Engineer: The target is a DUF3127 domain-containing protein from unclassified Bacteroidota.

Target sequence: MALDIEGKIIQIMPSTSGMSKAGKEWTKQEFVIETKDQYPRKVMMSVMGDKVNELKRFAVGNEIKASLNIESREYNGRWYTDVRAWKLEGNASAASDQQEDPFHPDNEPSFNGGDSSTDDLPF

Starting binder: SEEEEEEMIEALERLLAALIGAGDLTEEERRHYRRAFSYISLYRELERQGNEEAARELRRLILFQIDPELLARAAERLRQ

Folding the sequences together gives this model.
């Protein structure tokens, strides 16, 4: 069943990791998107394993389309459900069209201690 | 019925919003409630998309497989 959702990433949580009881290392990272409609909704989902690296290609503010699986497990008579993204698509990651103009276009300090009409500093 | 299921989703949504806002939660409880609330948000988005089959399946997962204690509390709240 195809479960797709589109939205803007509004939060990327730190990855977590651990060791399964079978001794296998796992890595999981949760993130939140906000949908684009008239009534935006926040949807939390996660990626695991090598998909964590795919998530790192994106940043808060990027728009993505996530393809989801919903996985349910029973443990001690209680069911646990996880929304897991297995595919991430977006326009802003590896082919960023951002100008190479960093956030430093005017990082150089400008020594101009007054306004343009001089009263203390003639030059 | 699907009408009853939708009423339960609304009751569960209100309950989760109240629990998240109460402020006396451990981090595990807060994460658990936020995750459950997010499943409802996904359900609403699937409805908006017109993806009726996926929305119906997720609604049933929320109501019957996610947390029976929360469901019981939402049902009691619905009777009020």
């Amino acid at each position: 069943m195809a479960l797709d959702i589109e939205g803007k990433i509004i939060q990327i949580m730190p990855s977590t990791s651990g060791m399964s009881k079978a001794g296998k290392e796992w890595t999981k990272q949760e993130f939140v998107i906000e949908t684009k409609d008239q009534y935006p909704r926040k949807v939390m989902m996660s990626v695991m394993g090598d998909k964590v690296n795919e998530l790192k290609r994106f940043a808060v503010g990027n728009e993505i389309k996530a393809s989801l699986n919903i996985e349910s497990r029973e443990y001690n008579g209680r069911w646990y459900t996880d929304v897991r993204a297995w595919k991430l698509e977006g326009n802003a990651s590896a082919a960023s069209d951002q100008q190479e103009d960093p956030f430093h276009p005017d990082n150089e300090p400008s020594f101009n201690g007054g306004d343009s009409s001089t009263d203390d500093l003639p030059f | 019925s699907e009408e009853e299921e939708e009423e339960m989703i609304e009751a569960l949504e209100r309950l989760l919003a109240a629990l998240i806002g109460a402020g006396d939660l451990t981090e595990e409880e807060r994460r658990h409630y936020r995750r459950a609330f997010s499943y409802i948000s996904l359900y609403r988005e699937l409805e908006r998309q017109g993806n009726e089959e996926a929305a119906r399946e997720l609604r049933r997962l929320i109501l019957f497989q996610i947390d029976p204690e929360l469901l019981a509390r939402a049902a009691e709240r619905l009777r009020q």

Analyst: Every structure and binding outcome here is computed, and none is measured.

Engineer: The first variant is E13D+R34M, in binder helices 1 and 2. The start has no reliable pose, so the old contacts are unknown. Which way would predicted binding move?

Analyst: Upward, most likely, and this becomes the reference, the design we build on. Binder D13 forms a salt bridge with target R41, and binder M34 rests against target M44. Charge pairing and nonpolar contact could both help, but their contributions cannot be separated.

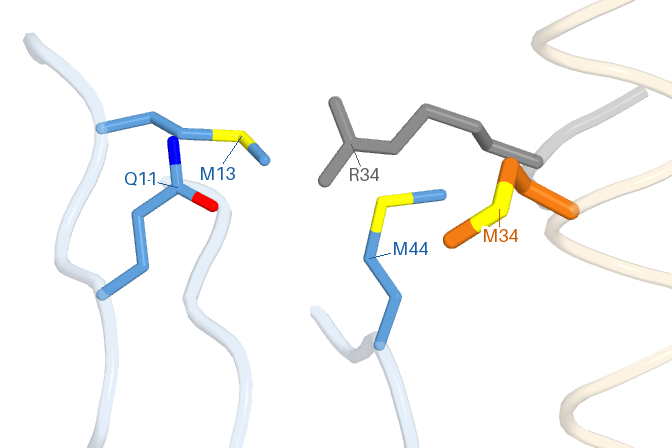
R34M near target Q11, M13 and M44, with the old side chain gray, the new one orange and target residues blue. Throughout, dashed lines are the polar contacts of just the one model drawn; the discussion ignores those that don't recur across predictions.

Engineer: In helix 3, E57 grazes target M1 and L61 sits against target I70. Is the binder worse after E57F+L61H?

Analyst: No, it is predicted to bind about the same, so the reference stays. F57 brushes target S72 and H61 meets target W79. Elsewhere the binder gains packing with target M1 but loses contacts with L68 and S72, so the exchanges may cancel.

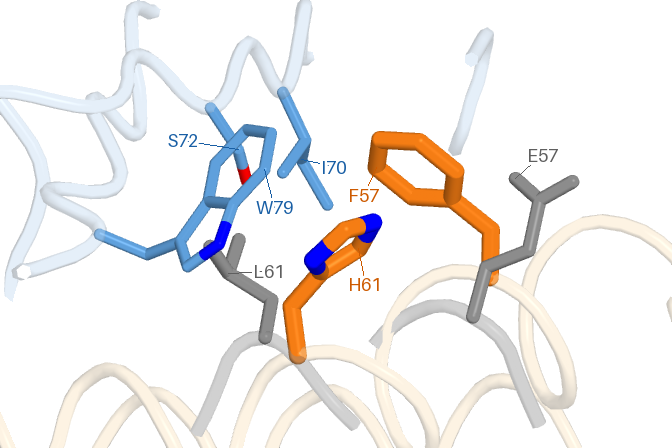
E57F+L61H near target I70, S72 and W79, with the old binder laid onto the new pose.

Engineer: In helix 2, R44 lies against the similarly charged target R41. In helix 3, F64 has no stable contact, while Q65 hydrogen-bonds to target S72 and T81. Does R44Y+F64R+Q65E help, hurt or do neither?

Analyst: It hurts badly in the prediction and is dropped. No reliable pose remains, so there are no new contacts to show which change is responsible.

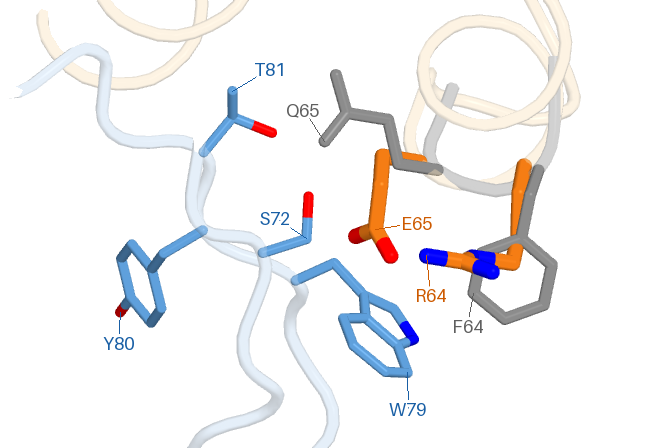
F64R+Q65E laid onto the earlier pose, near target S72, W79, Y80 and T81.

Engineer: Q49, in helix 2, just reaches target D4. If the reference acquires Q49E, where does binding go?

Analyst: Far downward, the prediction says, and we keep the reference. The variant has no dependable pose. A plausible cause is repulsion between the new glutamate and the target's aspartate.

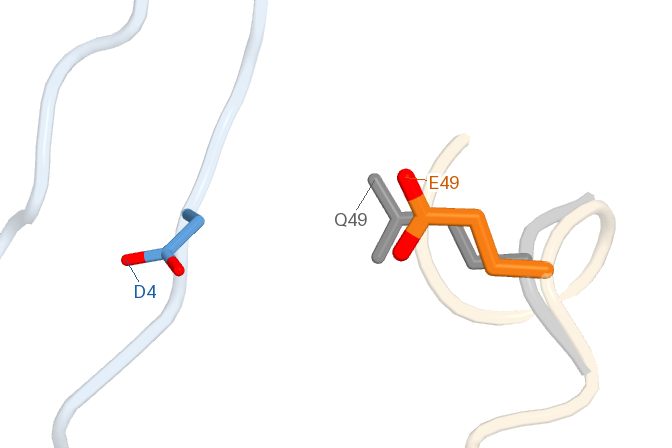
Q49E laid onto the earlier pose, near target D4.

Engineer: A22, in helix 1, makes no lasting contact with the target. Does A22N make a worse binder?

Analyst: No, it is predicted to bind better and becomes the reference. N22 makes no lasting contact either, so the contacts do not explain the gain.

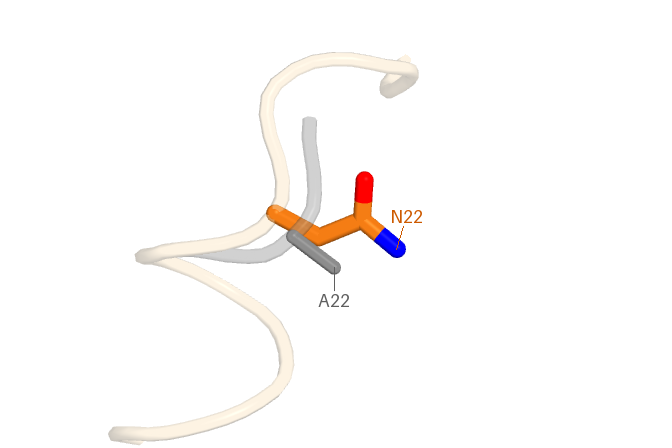
A22N, with the old binder laid onto the new pose and no target residue close enough to draw.

Engineer: S41, in helix 2, lies against target R41 and hydrogen-bonds to it and to the backbone of target K42. How do you rate S41A?

Analyst: It hurts predicted binding, so the reference stands. Alanine still touches target R41, but the hydrogen bonds go, and binder F37 also loses its packing there. The missing hydroxyl probably matters in this background.

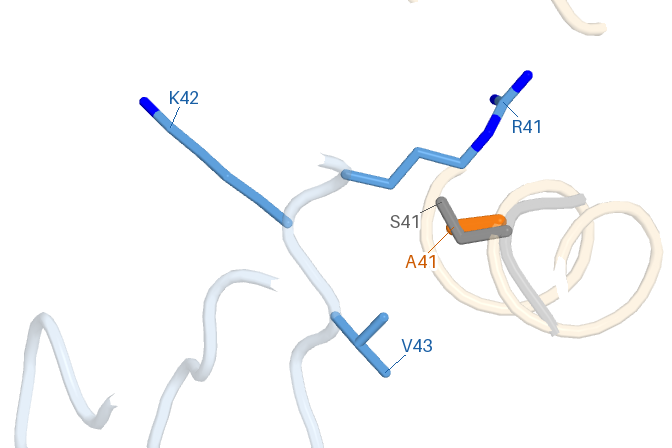
S41A beside target R41, K42 and V43.

Engineer: Binder D13 pairs with target R41, which binder R44 also touches. R31, in helix 2, pairs with target E30 and lies against target M44. Which direction would D13H+R31Q+R44W take binding?

Analyst: Steeply downward in the model, so it is discarded. H13 has no stable contact, Q31 only skims target E30 and M44, and W44 leans on target R41. The pose shifts, bringing new contacts with target M1, A2 and T35. Losing the salt bridges is a likely cause, though no change is isolated.

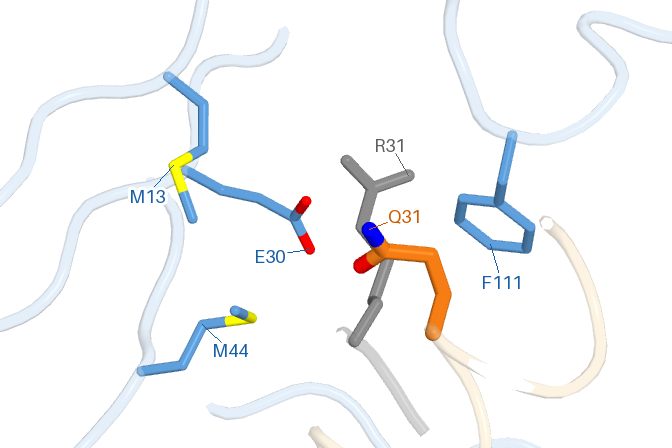
R31Q with target M13, E30, M44 and F111.

Engineer: Binder Q49 now hydrogen-bonds to the backbone of target D4. Is Q49R worse than the reference?

Analyst: No, computed binding is about the same, and the reference is unchanged. R49 keeps the backbone bond and adds a salt bridge with target D4. Positive charge seems to suit this spot far better than negative, though the cost of shedding water may offset the new pairing.

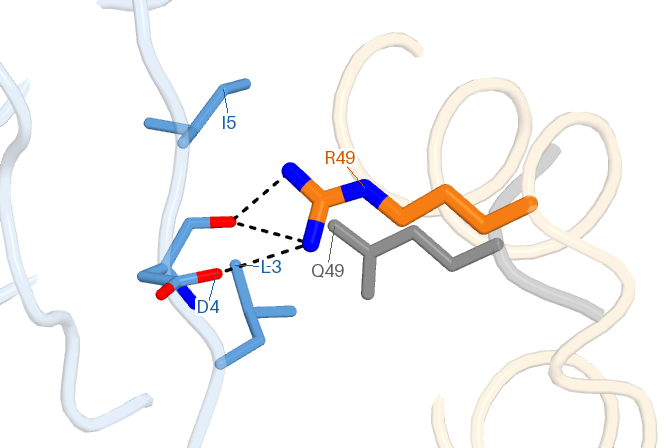
Q49R beside target L3, D4 and I5.

Engineer: Binder D13 has its bridge to target R41, I40 in helix 2 grazes that arginine, and L58 in helix 3 rests on target I70. Is D13F+I40H+L58K helpful, harmful or neutral?

Analyst: Very harmful to predicted binding, and it is not kept. No trustworthy pose emerges. Removing the acid facing target R41 and putting a charge against nonpolar target I70 are both plausible causes, but the blame cannot be divided.

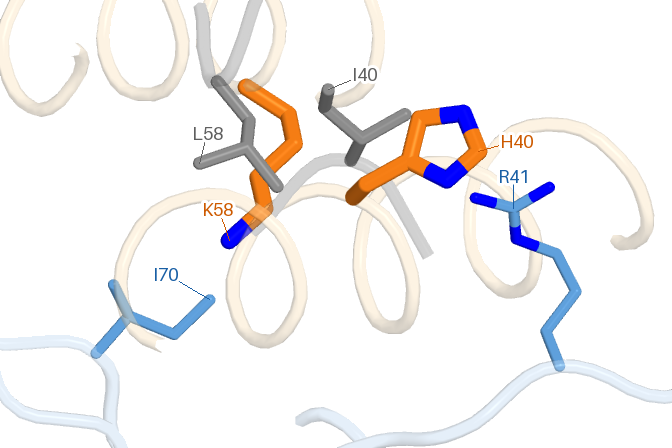
I40H+L58K laid onto the earlier pose, near target R41 and I70.

Engineer: Y39, in helix 2, touches target T81 and V83 and hydrogen-bonds to the T81 backbone. Binder S41 bonds to target R41 and K42, and binder Q49 to target D4. Where would Y39L+S41A+Q49R move binding?

Analyst: Upward, by prediction, and the whole set enters the reference. L39 nestles against target I70, T81 and V83, A41 stays against target R41, and R49 adds its bridge to target D4. Leucine may fit that largely nonpolar patch better. Since S41A alone hurts and Q49R alone is neutral, Y39L is a tempting explanation, but the changes could depend on one another.

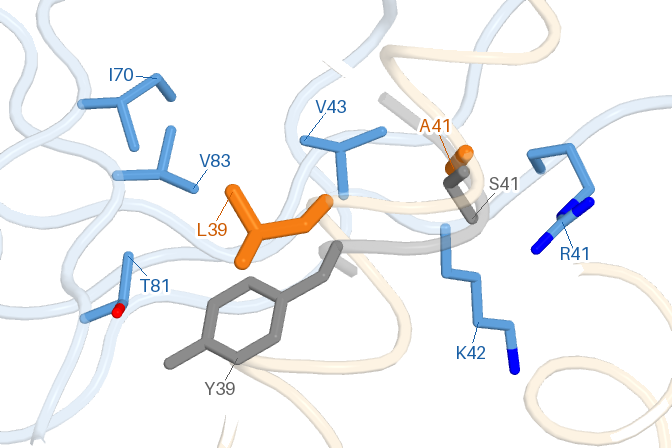
Y39L+S41A with target R41, K42, V43, I70, T81 and V83.

Engineer: D67 sits in a binder loop with no regular target partner. Is the binder worse after D67T?

Analyst: Yes, it is predicted to bind worse, so D67 stays. T67 has no partner either, but binder Q65 loses its hydrogen bond to target S72. An indirect effect through the loop is possible, though the contacts leave the cause unclear.

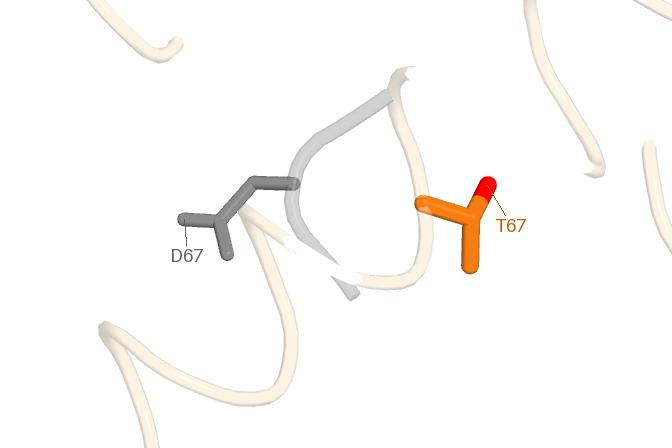
D67T, with the old binder laid onto the new pose and no target residue near enough to show.

Engineer: Binder I40 only brushes target R41. What is your rating of I40W?

Analyst: It hurts modelled binding greatly and is set aside. W40 finds no stable contact. Binder R35 loses packing with target M44, and binder F37 with target R41, although binder F64 gains target W79. The bulky ring may disturb how helix 2 sits.

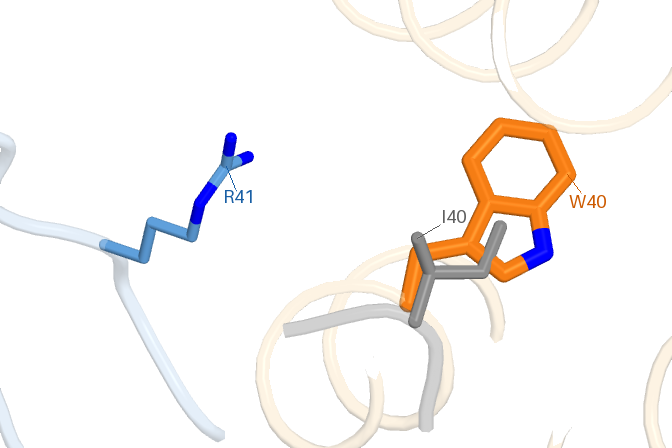
I40W near target R41.

Engineer: H32, in helix 2, has no persistent target contact. With H32D, which way would binding go?

Analyst: Probably nowhere; the prediction stays flat and the reference holds. D32 also lacks a partner. Binder F64 gains contact with target W79 while binder L42 loses target L3, possibly an even trade.

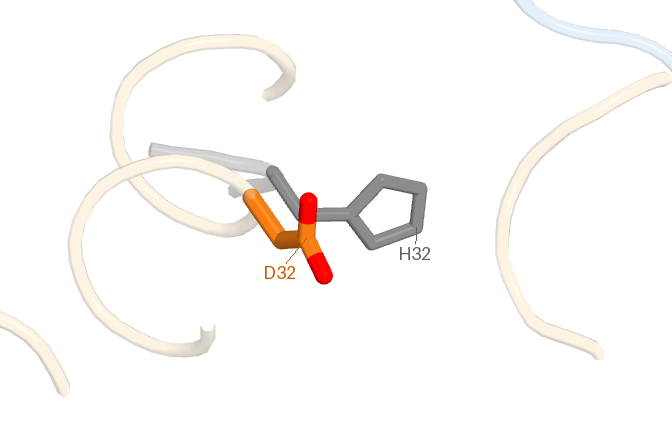
H32D, with no target residue close enough to draw.

Engineer: Binder L61 lies against target I70 and T81, and binder Q65 hydrogen-bonds to target S72. Does L61I+Q65E leave the binder worse off?

Analyst: No, expected binding is about the same, and neither change is adopted. I61 retains only target I70, while E65 keeps the bond to target S72 and adds a backbone hydrogen bond with target T81. Similarly sized replacements seem to preserve most of the fit here.

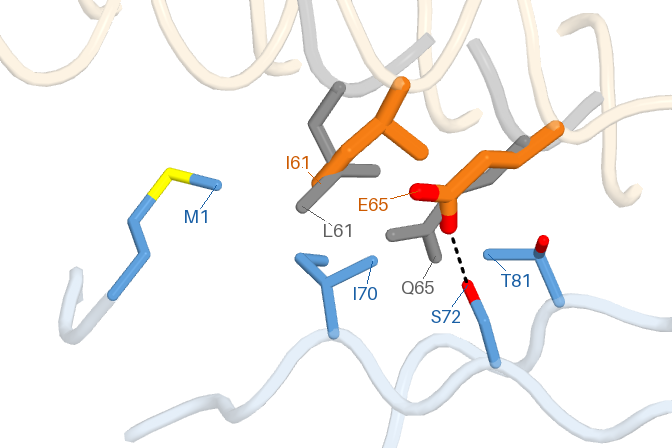
L61I+Q65E with target M1, I70, S72 and T81.

Engineer: In helix 2, F37 rests on target R41 and R48 forms a salt bridge with target D37. Binder L58 touches target M1 and I70. Does F37S+R48K+L58I help, hurt or make no difference?

Analyst: It hurts in the prediction, so the reference stays. S37 and K48 hold no stable contacts, I58 keeps only target I70, and binder L42 loses target L3 and V43. The substitutes may lack the reach of the originals, but none can be singled out.

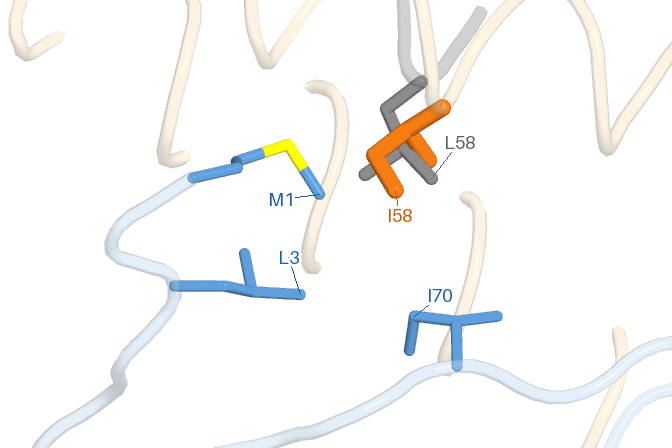
L58I near target M1, L3 and I70.

Engineer: Binder R44 still places its positive charge near target R41. If the reference takes R44Y alone, where does binding head?

Analyst: Upward, according to the prediction, making this the reference. Y44 lightly touches target R41, and binder Q65 loses its bond to target S72. With so little new contact, relief of charge repulsion is the likely benefit. The earlier losses involving this position come with other changes and different backgrounds.

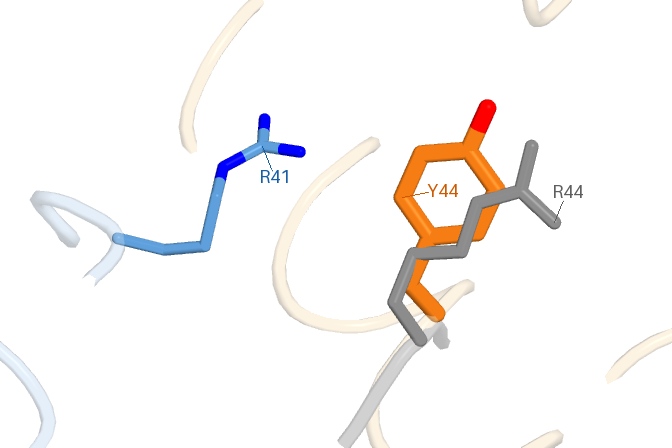
R44Y beside target R41.

Engineer: Binder F64 now lies against target W79. Is the binder worse with F64R?

Analyst: No, it is modelled to bind about equally, and F64 stays. R64 has no lasting contact, but binder L61 gains packing with target T81, and binder Q65 hydrogen-bonds to target S72 and T81. These may compensate for the lost aromatic contact.

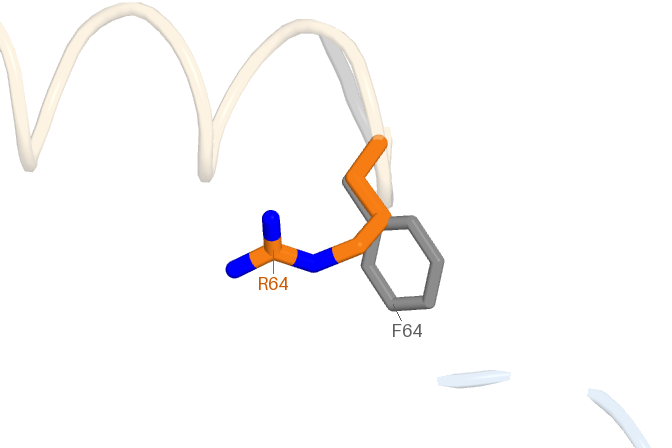
F64R, with the old binder laid onto the new pose and no target residue within drawing range.

Engineer: Binder H32 has no regular partner, F64 touches target W79, and Q65 touches target W79 and T81. How does H32D+F64R+Q65E rate?

Analyst: It hurts predicted binding and is not kept. D32 remains without a partner, R64 lies against target W79, and E65 trades the old packing for a hydrogen bond to the backbone of target T81. That packing may matter, but each change also appears in a neutral variant, suggesting that the combination or background is responsible.

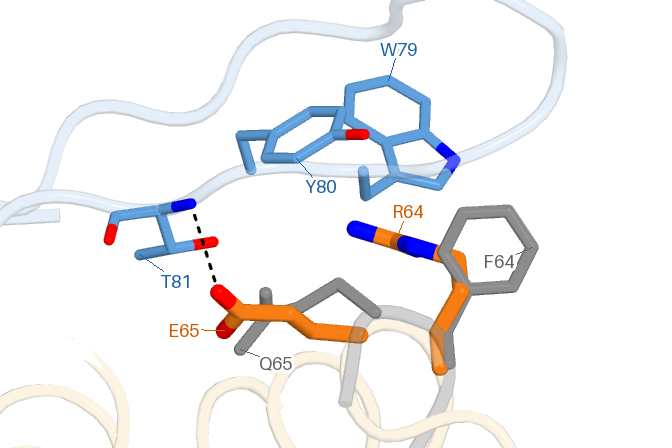
F64R+Q65E near target W79, Y80 and T81.

Engineer: Which design is best overall?

Analyst: The one carrying E13D+A22N+R34M+Y39L+S41A+R44Y+Q49R. It has a confidently modelled interface and is predicted to bind far better than the start.

Final binder: SEEEEEEMIEALDRLLAALIGNGDLTEEERRHYMRAFSLIALYYELERRGNEEAARELRRLILFQIDPELLARAAERLRQ

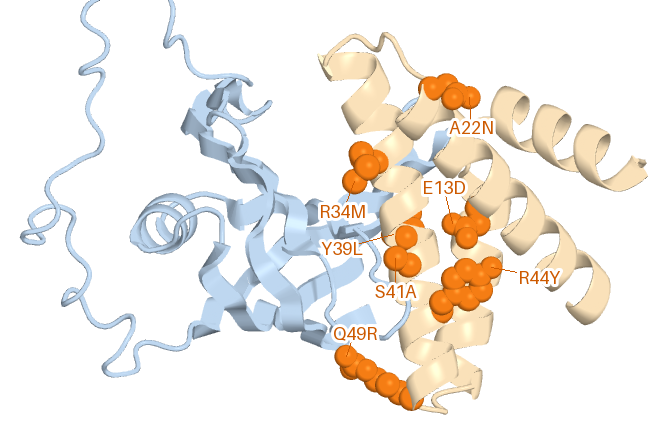
The final complex, with the target pale blue, the binder pale orange and side chains that differ from the start as orange spheres.

Engineer: What does this target want from a binder?

Analyst: The predictions favor a nonpolar face on helix 2 laid against the target's strands. Binder M34 covers target V32 and M44, L39 meets target T81 and V83, L42 meets target V43, L68 and V83, and L46 meets target L3. Helix 3 adds L58 against target M1 and I70, while its contacts around target W79 tolerate some substitution.

Around that face, they favor complementary charges: an acid at binder position 13 for target R41, and arginines at 31 and 35 for target E30. Near target R41, they prefer phenylalanine at binder position 37 and tyrosine over arginine at 44. Glutamine or arginine at binder position 49 suits target D4. Binder R30 and S38 add hydrogen bonds to target Q11 and the M44 backbone, and asparagine at binder position 22 is favored for no evident reason.

On the binder, the predictions argue against glutamate at 49, tryptophan at 40, threonine at 67 and S41A on its own. They also disfavor combinations that remove the salt bridges, put a charge at 58 or pair F64R with Q65E.